The target is the hydrogenase maturation factor HypA from Thermomicrobium roseum: MHELSVALSLIDALTESLGTHPDVRIEVIHLKIGPLSGVIEPALRSAFEIAAVGTIAEGAILAIQVPPIVLRCEECGQETNLSGADVMDNRDGLGSWISWLPPACPACGAAALTVVGGRELELVAAEVRRG

The starting design is a 74-residue minibinder: QKRKVSIYIDFYDPKDKRDKEIRAFRLENGNWKVDVDGDEFIELSLDGLFKYVDELAEEYGVQKDLADYYIEFQ

Modelled complex:
Amino acid sequence: MHELSVALSLIDALTESLGTHPDVRIEVIHLKIGPLSGVIEPALRSAFEIAAVGTIAEGAILAIQVPPIVLRCEECGQETNLSGADVMDNRDGLGSWISWLPPACPACGAAALTVVGGRELELVAAEVRRG
Amino acid sequence: QKRKVSIYIDFYDPKDKRDKEIRAFRLENGNWKVDVDGDEFIELSLDGLFKYVDELAEEYGVQKDLADYYIEFQ
């Protein structure tokens, strides 16, 4: 399961950074997860709850920031941010997030848009207690 | 291989009525460059950093579990 692998990688990174001190307790883990990351948030939360048992991360809350999709026009250089509210409904039967993206630059009309943001999967910070 | 990590520790000193902040930055060798008194830094292991924070908390008369650790990853 992709989300379980992500959860295990998070725990490995935290353990590598903070060791396995017996009195360390991670309370909050701050993540940046883009809409195009391929990570399903409820699945990640479920996988993390299981994976964290017996680790310094057991019981930690995932605080997830969702950055916008950012498109850059390679012809004119303009960047366009798309939020979840700006993305077309994919209920037209295609079932792909890529069908939600505009085909052309809104400023110059060129079919030259590339994704430059929205794929983030980042461990940003952790709030930790001892005792 | 080790990612860049910063630790910011805050706790309230009841004698001084001001929050205390300790800043530590992980070095390539795995130890931590700990900010002591502004422009001076010491190098500690992670265990040494935790001990340093515990000693300061004891000196300030606060329990160590009242220290807020904010760990920033880069």

The site on HypA combines a helical stretch (A13, L14, E16, S17, L18), loop residues including G19 and D23, and strand residues V24 and L123 through R130. The binder's fifth strand pairs with the target's final strand, using backbone hydrogen bonds from binder Y69, I71 and F73 to target V128, A126 and V124. The binder's helix adds L46, F50 and D54 alongside.

Every structure and binding effect described here is computed, not measured. Each mutant is a variant of the binder, compared with the template, meaning the best design up to that point.

Before V5->W and F73->M go on the order sheet, do they hurt binding? Yes, predicted binding suffers badly. In the template, V5 on the first strand only grazes target S17, while F73 nestles against target L14, L123, V124 and A125. The mutant cannot be placed reliably on HypA, so its contacts are unknown. A bulky tryptophan or the loss of the phenyl ring could be responsible.

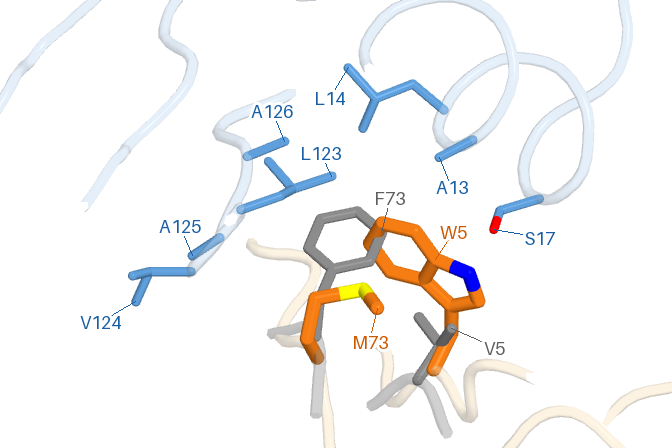
F73->M and V5->W near target L14, S17 and L123 to A126, with old side chains gray, new ones orange and target residues blue. Only one of the repeated predictions is pictured each time, with dashes for its possible hydrogen bonds; the discussion ignores those that don't recur across predictions.

Is R26->Y together with I71->Y bad news for binding? Yes, the prediction is plainly worse. On the second strand, R26 forms a salt bridge with target E16, whereas the uncharged tyrosine finds no lasting partner. Y71 keeps the backbone bond to target A126 and still meets L18, but its side chain trades A126 for V128. Either the lost charge pair or the larger ring may be the cost.

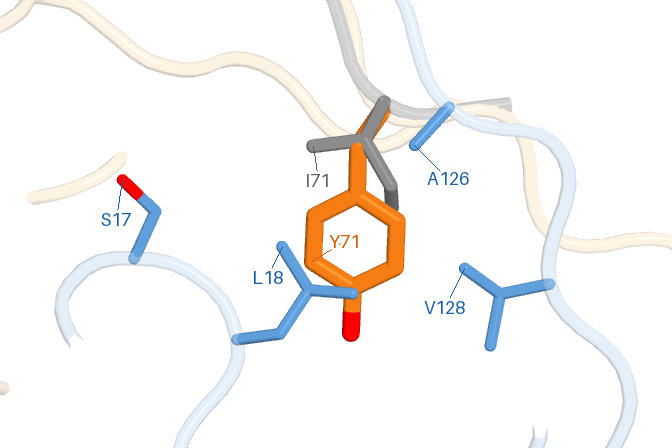
I71->Y beside target S17, L18, A126 and V128.

Suppose someone swaps in L46->D and I71->V. Is that an upgrade? No, it is a predicted downgrade. L46 rests against target L18, but aspartate only skims L18, G19 and T20. V71 keeps its L18 contact and strand pairing while losing side-chain contact with A126. Binder F73 gains target S17, and binder R26 loses its salt bridge. A charge beside a leucine is a plausible liability, though the two substitutions are not separated here.

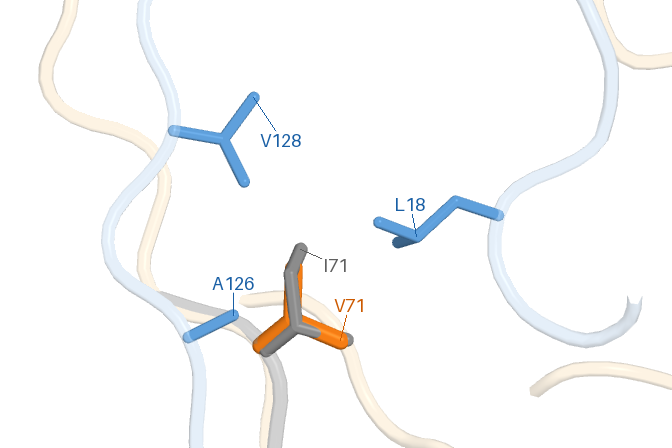
I71->V with target L18, A126 and V128.

Would ordering F73->L alone harm binding? Yes, the computed loss is large. Leucine retains the backbone bond to target V124 and touches L123 and A125, but gives up side-chain contact with L14 and V124. Small gains by binder R26 and I71 do not compensate. Hydrophobicity alone seems insufficient: the broad ring probably bridges the target's helix and strand in a way leucine cannot.

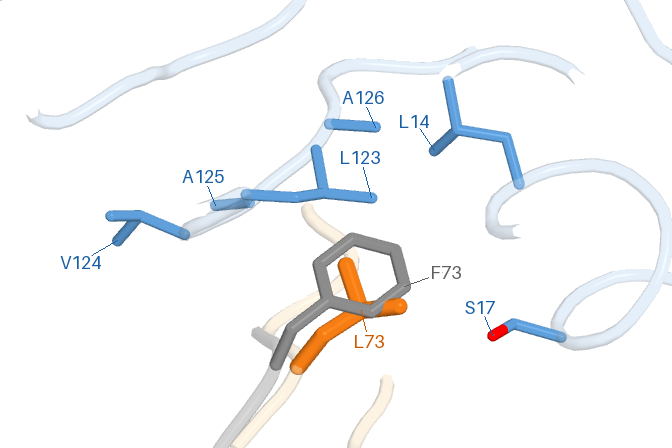
F73->L among target L14, S17 and L123 to A126.

Do L46->Q and D68->Y spell trouble for the binder? Yes, binding is expected to weaken. Q46 replaces nonpolar contact with target L18 by a hydrogen bond to its backbone. At the start of the fifth strand, Y68 abandons the salt bridge with target R129 to touch and hydrogen-bond with E127. Binder R26 trades its salt bridge for backbone bonds to target E16 and S17, and binder D47 lets go of target H21. The new hydrogen bonds apparently do not repay what is lost.

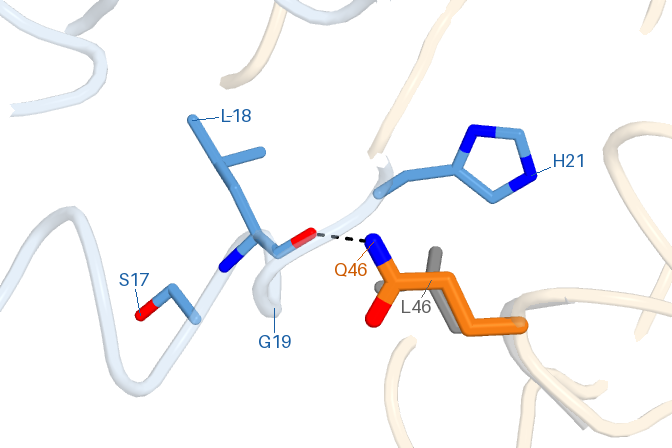
L46->Q near target S17, L18, G19 and H21.

What if F50->T and E72->Y go in together: is that an improvement? No, the prediction falls sharply. F50 lies against target H21, V24 and R130, whereas E72, on the pairing strand, hardly reaches V124 and A125. The calculation settles on no dependable complex for this mutant. Threonine may be too small to replace the ring, but a cost from Y72 cannot be excluded.

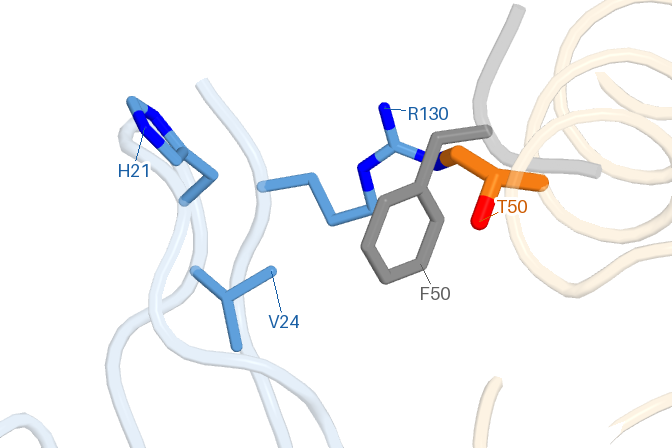
F50->T with target H21, V24 and R130.

If F50->M goes on the order sheet, does binding suffer? Yes, it is predicted to decline. Methionine touches the same target residues, H21, V24 and R130, and preserves the backbone hydrogen bond to R130. The one loss is elsewhere, binder R26's salt bridge to target E16. The local contacts do not explain the result, although a flexible chain may fill this space less well than a flat ring.

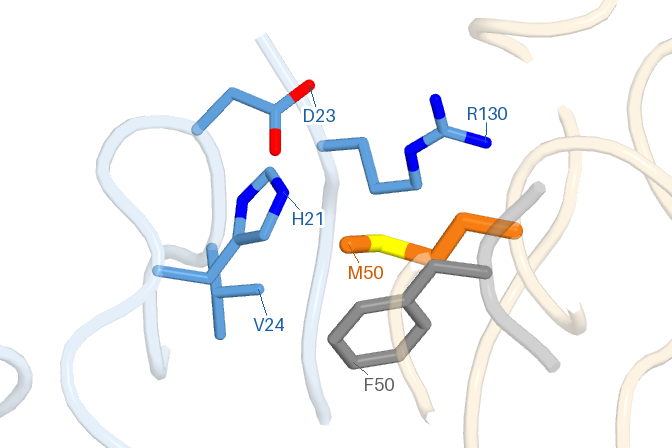
F50->M beside target H21, D23, V24 and R130.

Is L66->E bad news for binding? No, the prediction is good news. This loop position only brushes target R129, before and after. Elsewhere, binder K64 gains contact with target R130, and binder I71 with V128. An acid may suit the neighborhood of two arginines, but no new salt bridge from E66 appears, so the cause is uncertain. The L66->E mutant becomes the template.

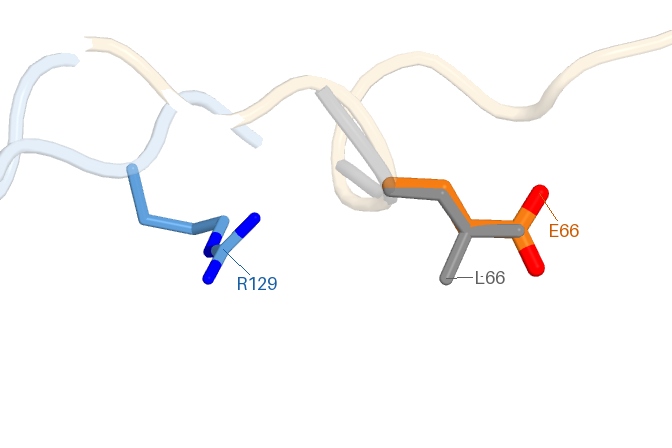
L66->E near target R129.

Suppose the template now takes L46->E and A67->L. Is that a step up? No, modelled binding steps down. E46 gives up target L18 and makes no stable contact in its place. In the loop, A67 has a backbone hydrogen bond with target R129, while L67 merely grazes V128 and R129. Binder K64 also loses its contact with target R130, though F73 picks up S17. Both substitutions remove an interaction, so either could matter.

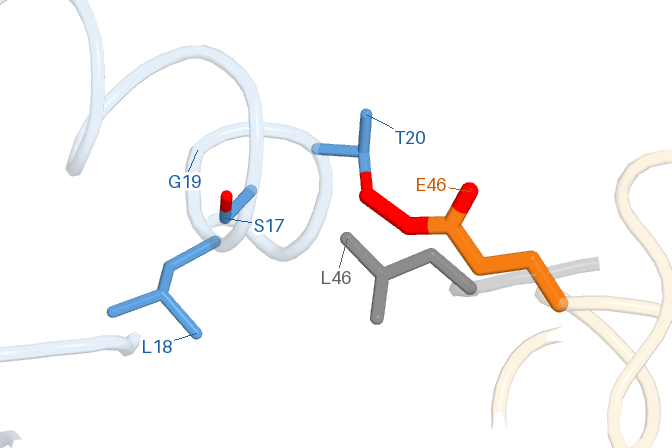
L46->E near target S17, L18, G19 and T20.

Does adding D65->S to the order hurt binding? No, it is essentially neutral in the prediction. Aspartate and serine at this loop position both make a backbone hydrogen bond with target R129, which suggests that the charge is dispensable. The template keeps D65.

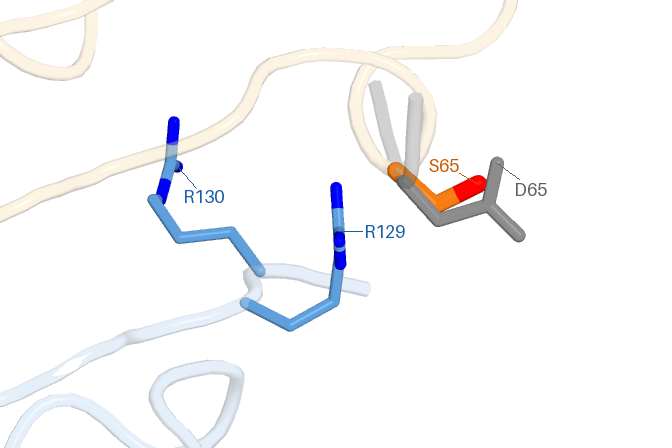
D65->S beside target R129 and R130.

Should W32->F worry us? No, the computed effect is neither good nor bad. W32, on the third strand, makes only glancing contact with target S17, and the smaller ring has no consistent partner. Binder K2 gains a salt bridge with target E16 and F73 reaches A126, without a net benefit. Position 32 seems peripheral, and W32 stays.

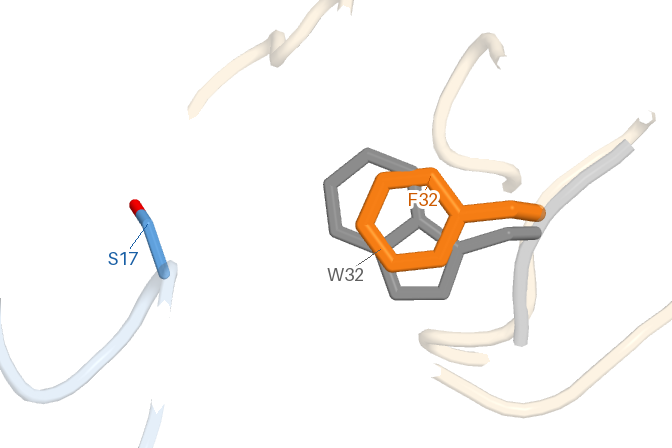
W32->F near target S17.

Say someone makes D68->E. Would that be an upgrade? No, it is predicted to be a wash. The longer acid keeps the salt bridge with target R129 and also leans against that residue, while binder A67 loses its backbone bond there. Either acid appears adequate, and D68 remains.

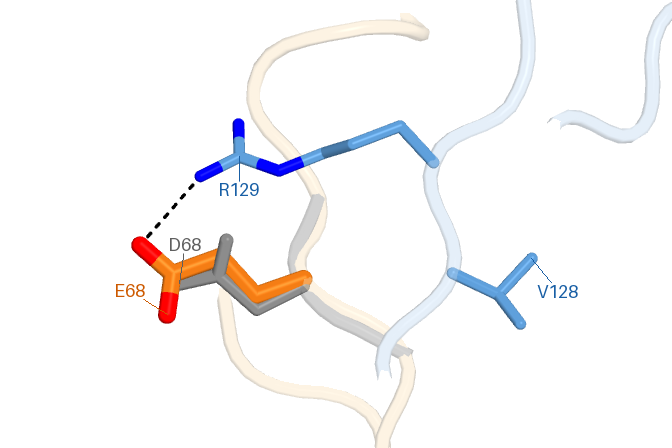
D68->E with target V128 and R129.

Before ordering L46->Y with Y70->R, should we expect damage to binding? Yes, the predicted damage is severe. Y46 keeps contact with target L18, bonds to its backbone and reaches H21. On the pairing strand, R70 forms a salt bridge with target E127 but forfeits the tyrosine's packing against A125 and E127. Binder F73 gains target S17 and A126, while R26 loses its salt bridge and D65 its backbone bond. The attractive new contacts may come at the expense of overall fit, with neither substitution singled out.

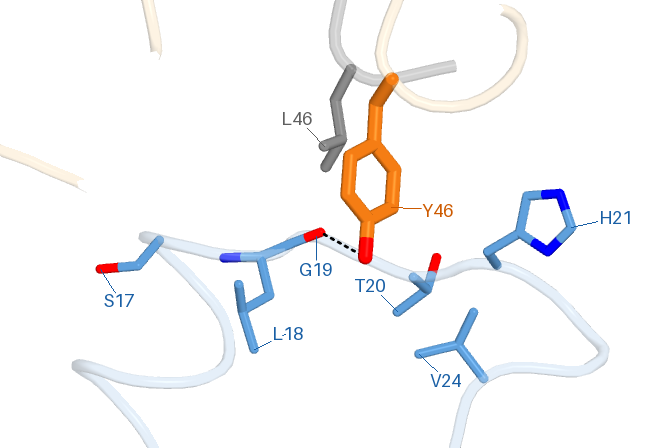
L46->Y among target S17 to H21 and V24.

Are F50->R and D54->N bad news for the binder? Yes, very bad news in the prediction. In the template's helix, F50 lies against target V24 and R130, and D54 forms a salt bridge with R130. No trustworthy bound arrangement emerges for the mutant. Adding a positive charge near R130 while removing its acidic partner is probably unfavorable.

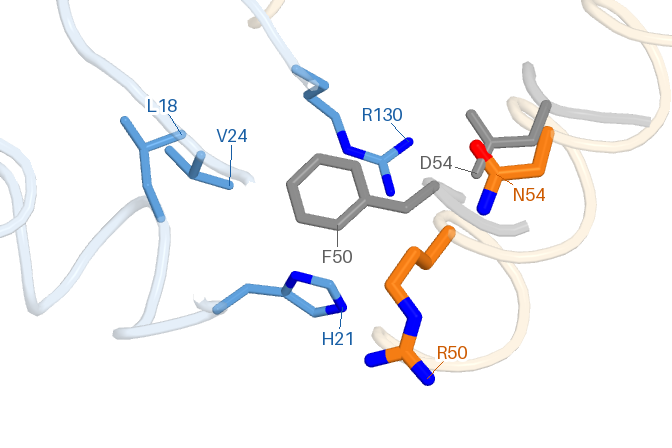
F50->R and D54->N laid onto the template's pose, with target L18, H21, V24 and R130.

Suppose F50->Y and I71->V are swapped in. Is that an upgrade? Yes, a predicted upgrade. Y50 keeps the ring against target V24 and R130 and gains a hydrogen bond to the backbone of L18, while the backbone bond to R130 disappears. V71 preserves strand pairing and contact with target L18, touching A126 in place of V128. Binder D65 also settles against target R129. The new hydroxyl is an appealing explanation, but neither substitution is tested alone. Since valine also appears in the weaker L46->D mutant, it is no guarantee of a gain. Both substitutions join L66->E in the template.

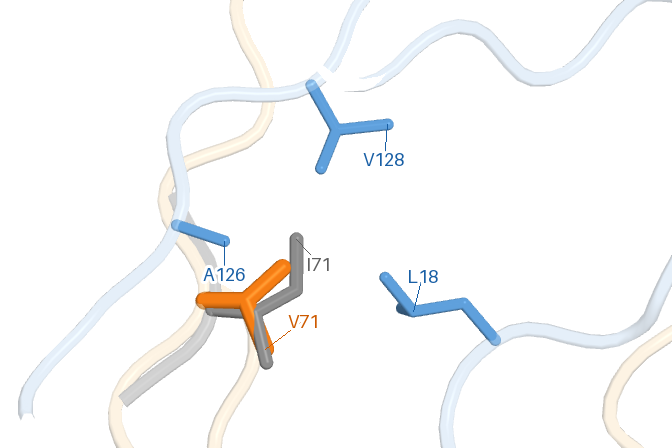
I71->V beside target L18, A126 and V128.

Would putting L46->F on the order sheet hurt binding? Yes, computed binding drops steeply. Phenylalanine keeps target L18 and adds S17. Binder R26 gains a backbone bond to target E16 and F73 reaches S17 and A126, but binder D65 loses both its hydrogen bond and its packing with target R129. The larger ring may shift the binder enough to loosen that loop, so extra local contact need not mean a better fit.

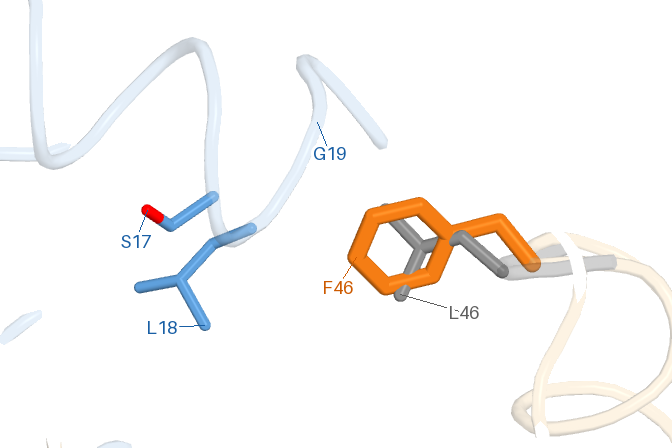
L46->F near target S17, L18 and G19.

The best design overall carries F50->Y, L66->E and I71->V. It is predicted to bind far better than the start, with a confidently modelled interface, and its sequence is: QKRKVSIYIDFYDPKDKRDKEIRAFRLENGNWKVDVDGDEFIELSLDGLYKYVDELAEEYGVQKDEADYYVEFQ

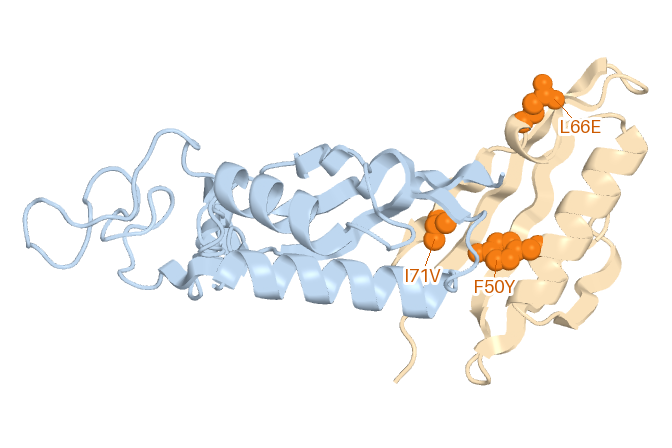
The whole final complex, with the target pale blue, the binder pale orange and side chains that differ from the start as orange spheres.

For this target, the predictions favor a binder strand that pairs with target V124, A126 and V128, with tyrosines retained at binder 69 and 70. Position 73 appears to need phenylalanine's reach across target L14 and L123 to A125. A branched nonpolar residue suits position 71, and an aromatic ring suits 50, with Y50 and V71 the best pairing seen. Leucine is favored at 46, against target L18: every mutant with an acidic, amide or aromatic replacement is predicted to be worse, although only phenylalanine is tested alone.

Around this core, the predictions favor complementary charges: binder R26 for target E16, D54 for R130, and either acid at 68 for R129, with glutamate at 66 nearby. Positions 32 and 65 tolerate the substitutions tried. The changes to avoid, on the computed evidence, are removing the rings at 50 or 73, putting bulk or charge at 46, and making the surface facing target R130 more positive.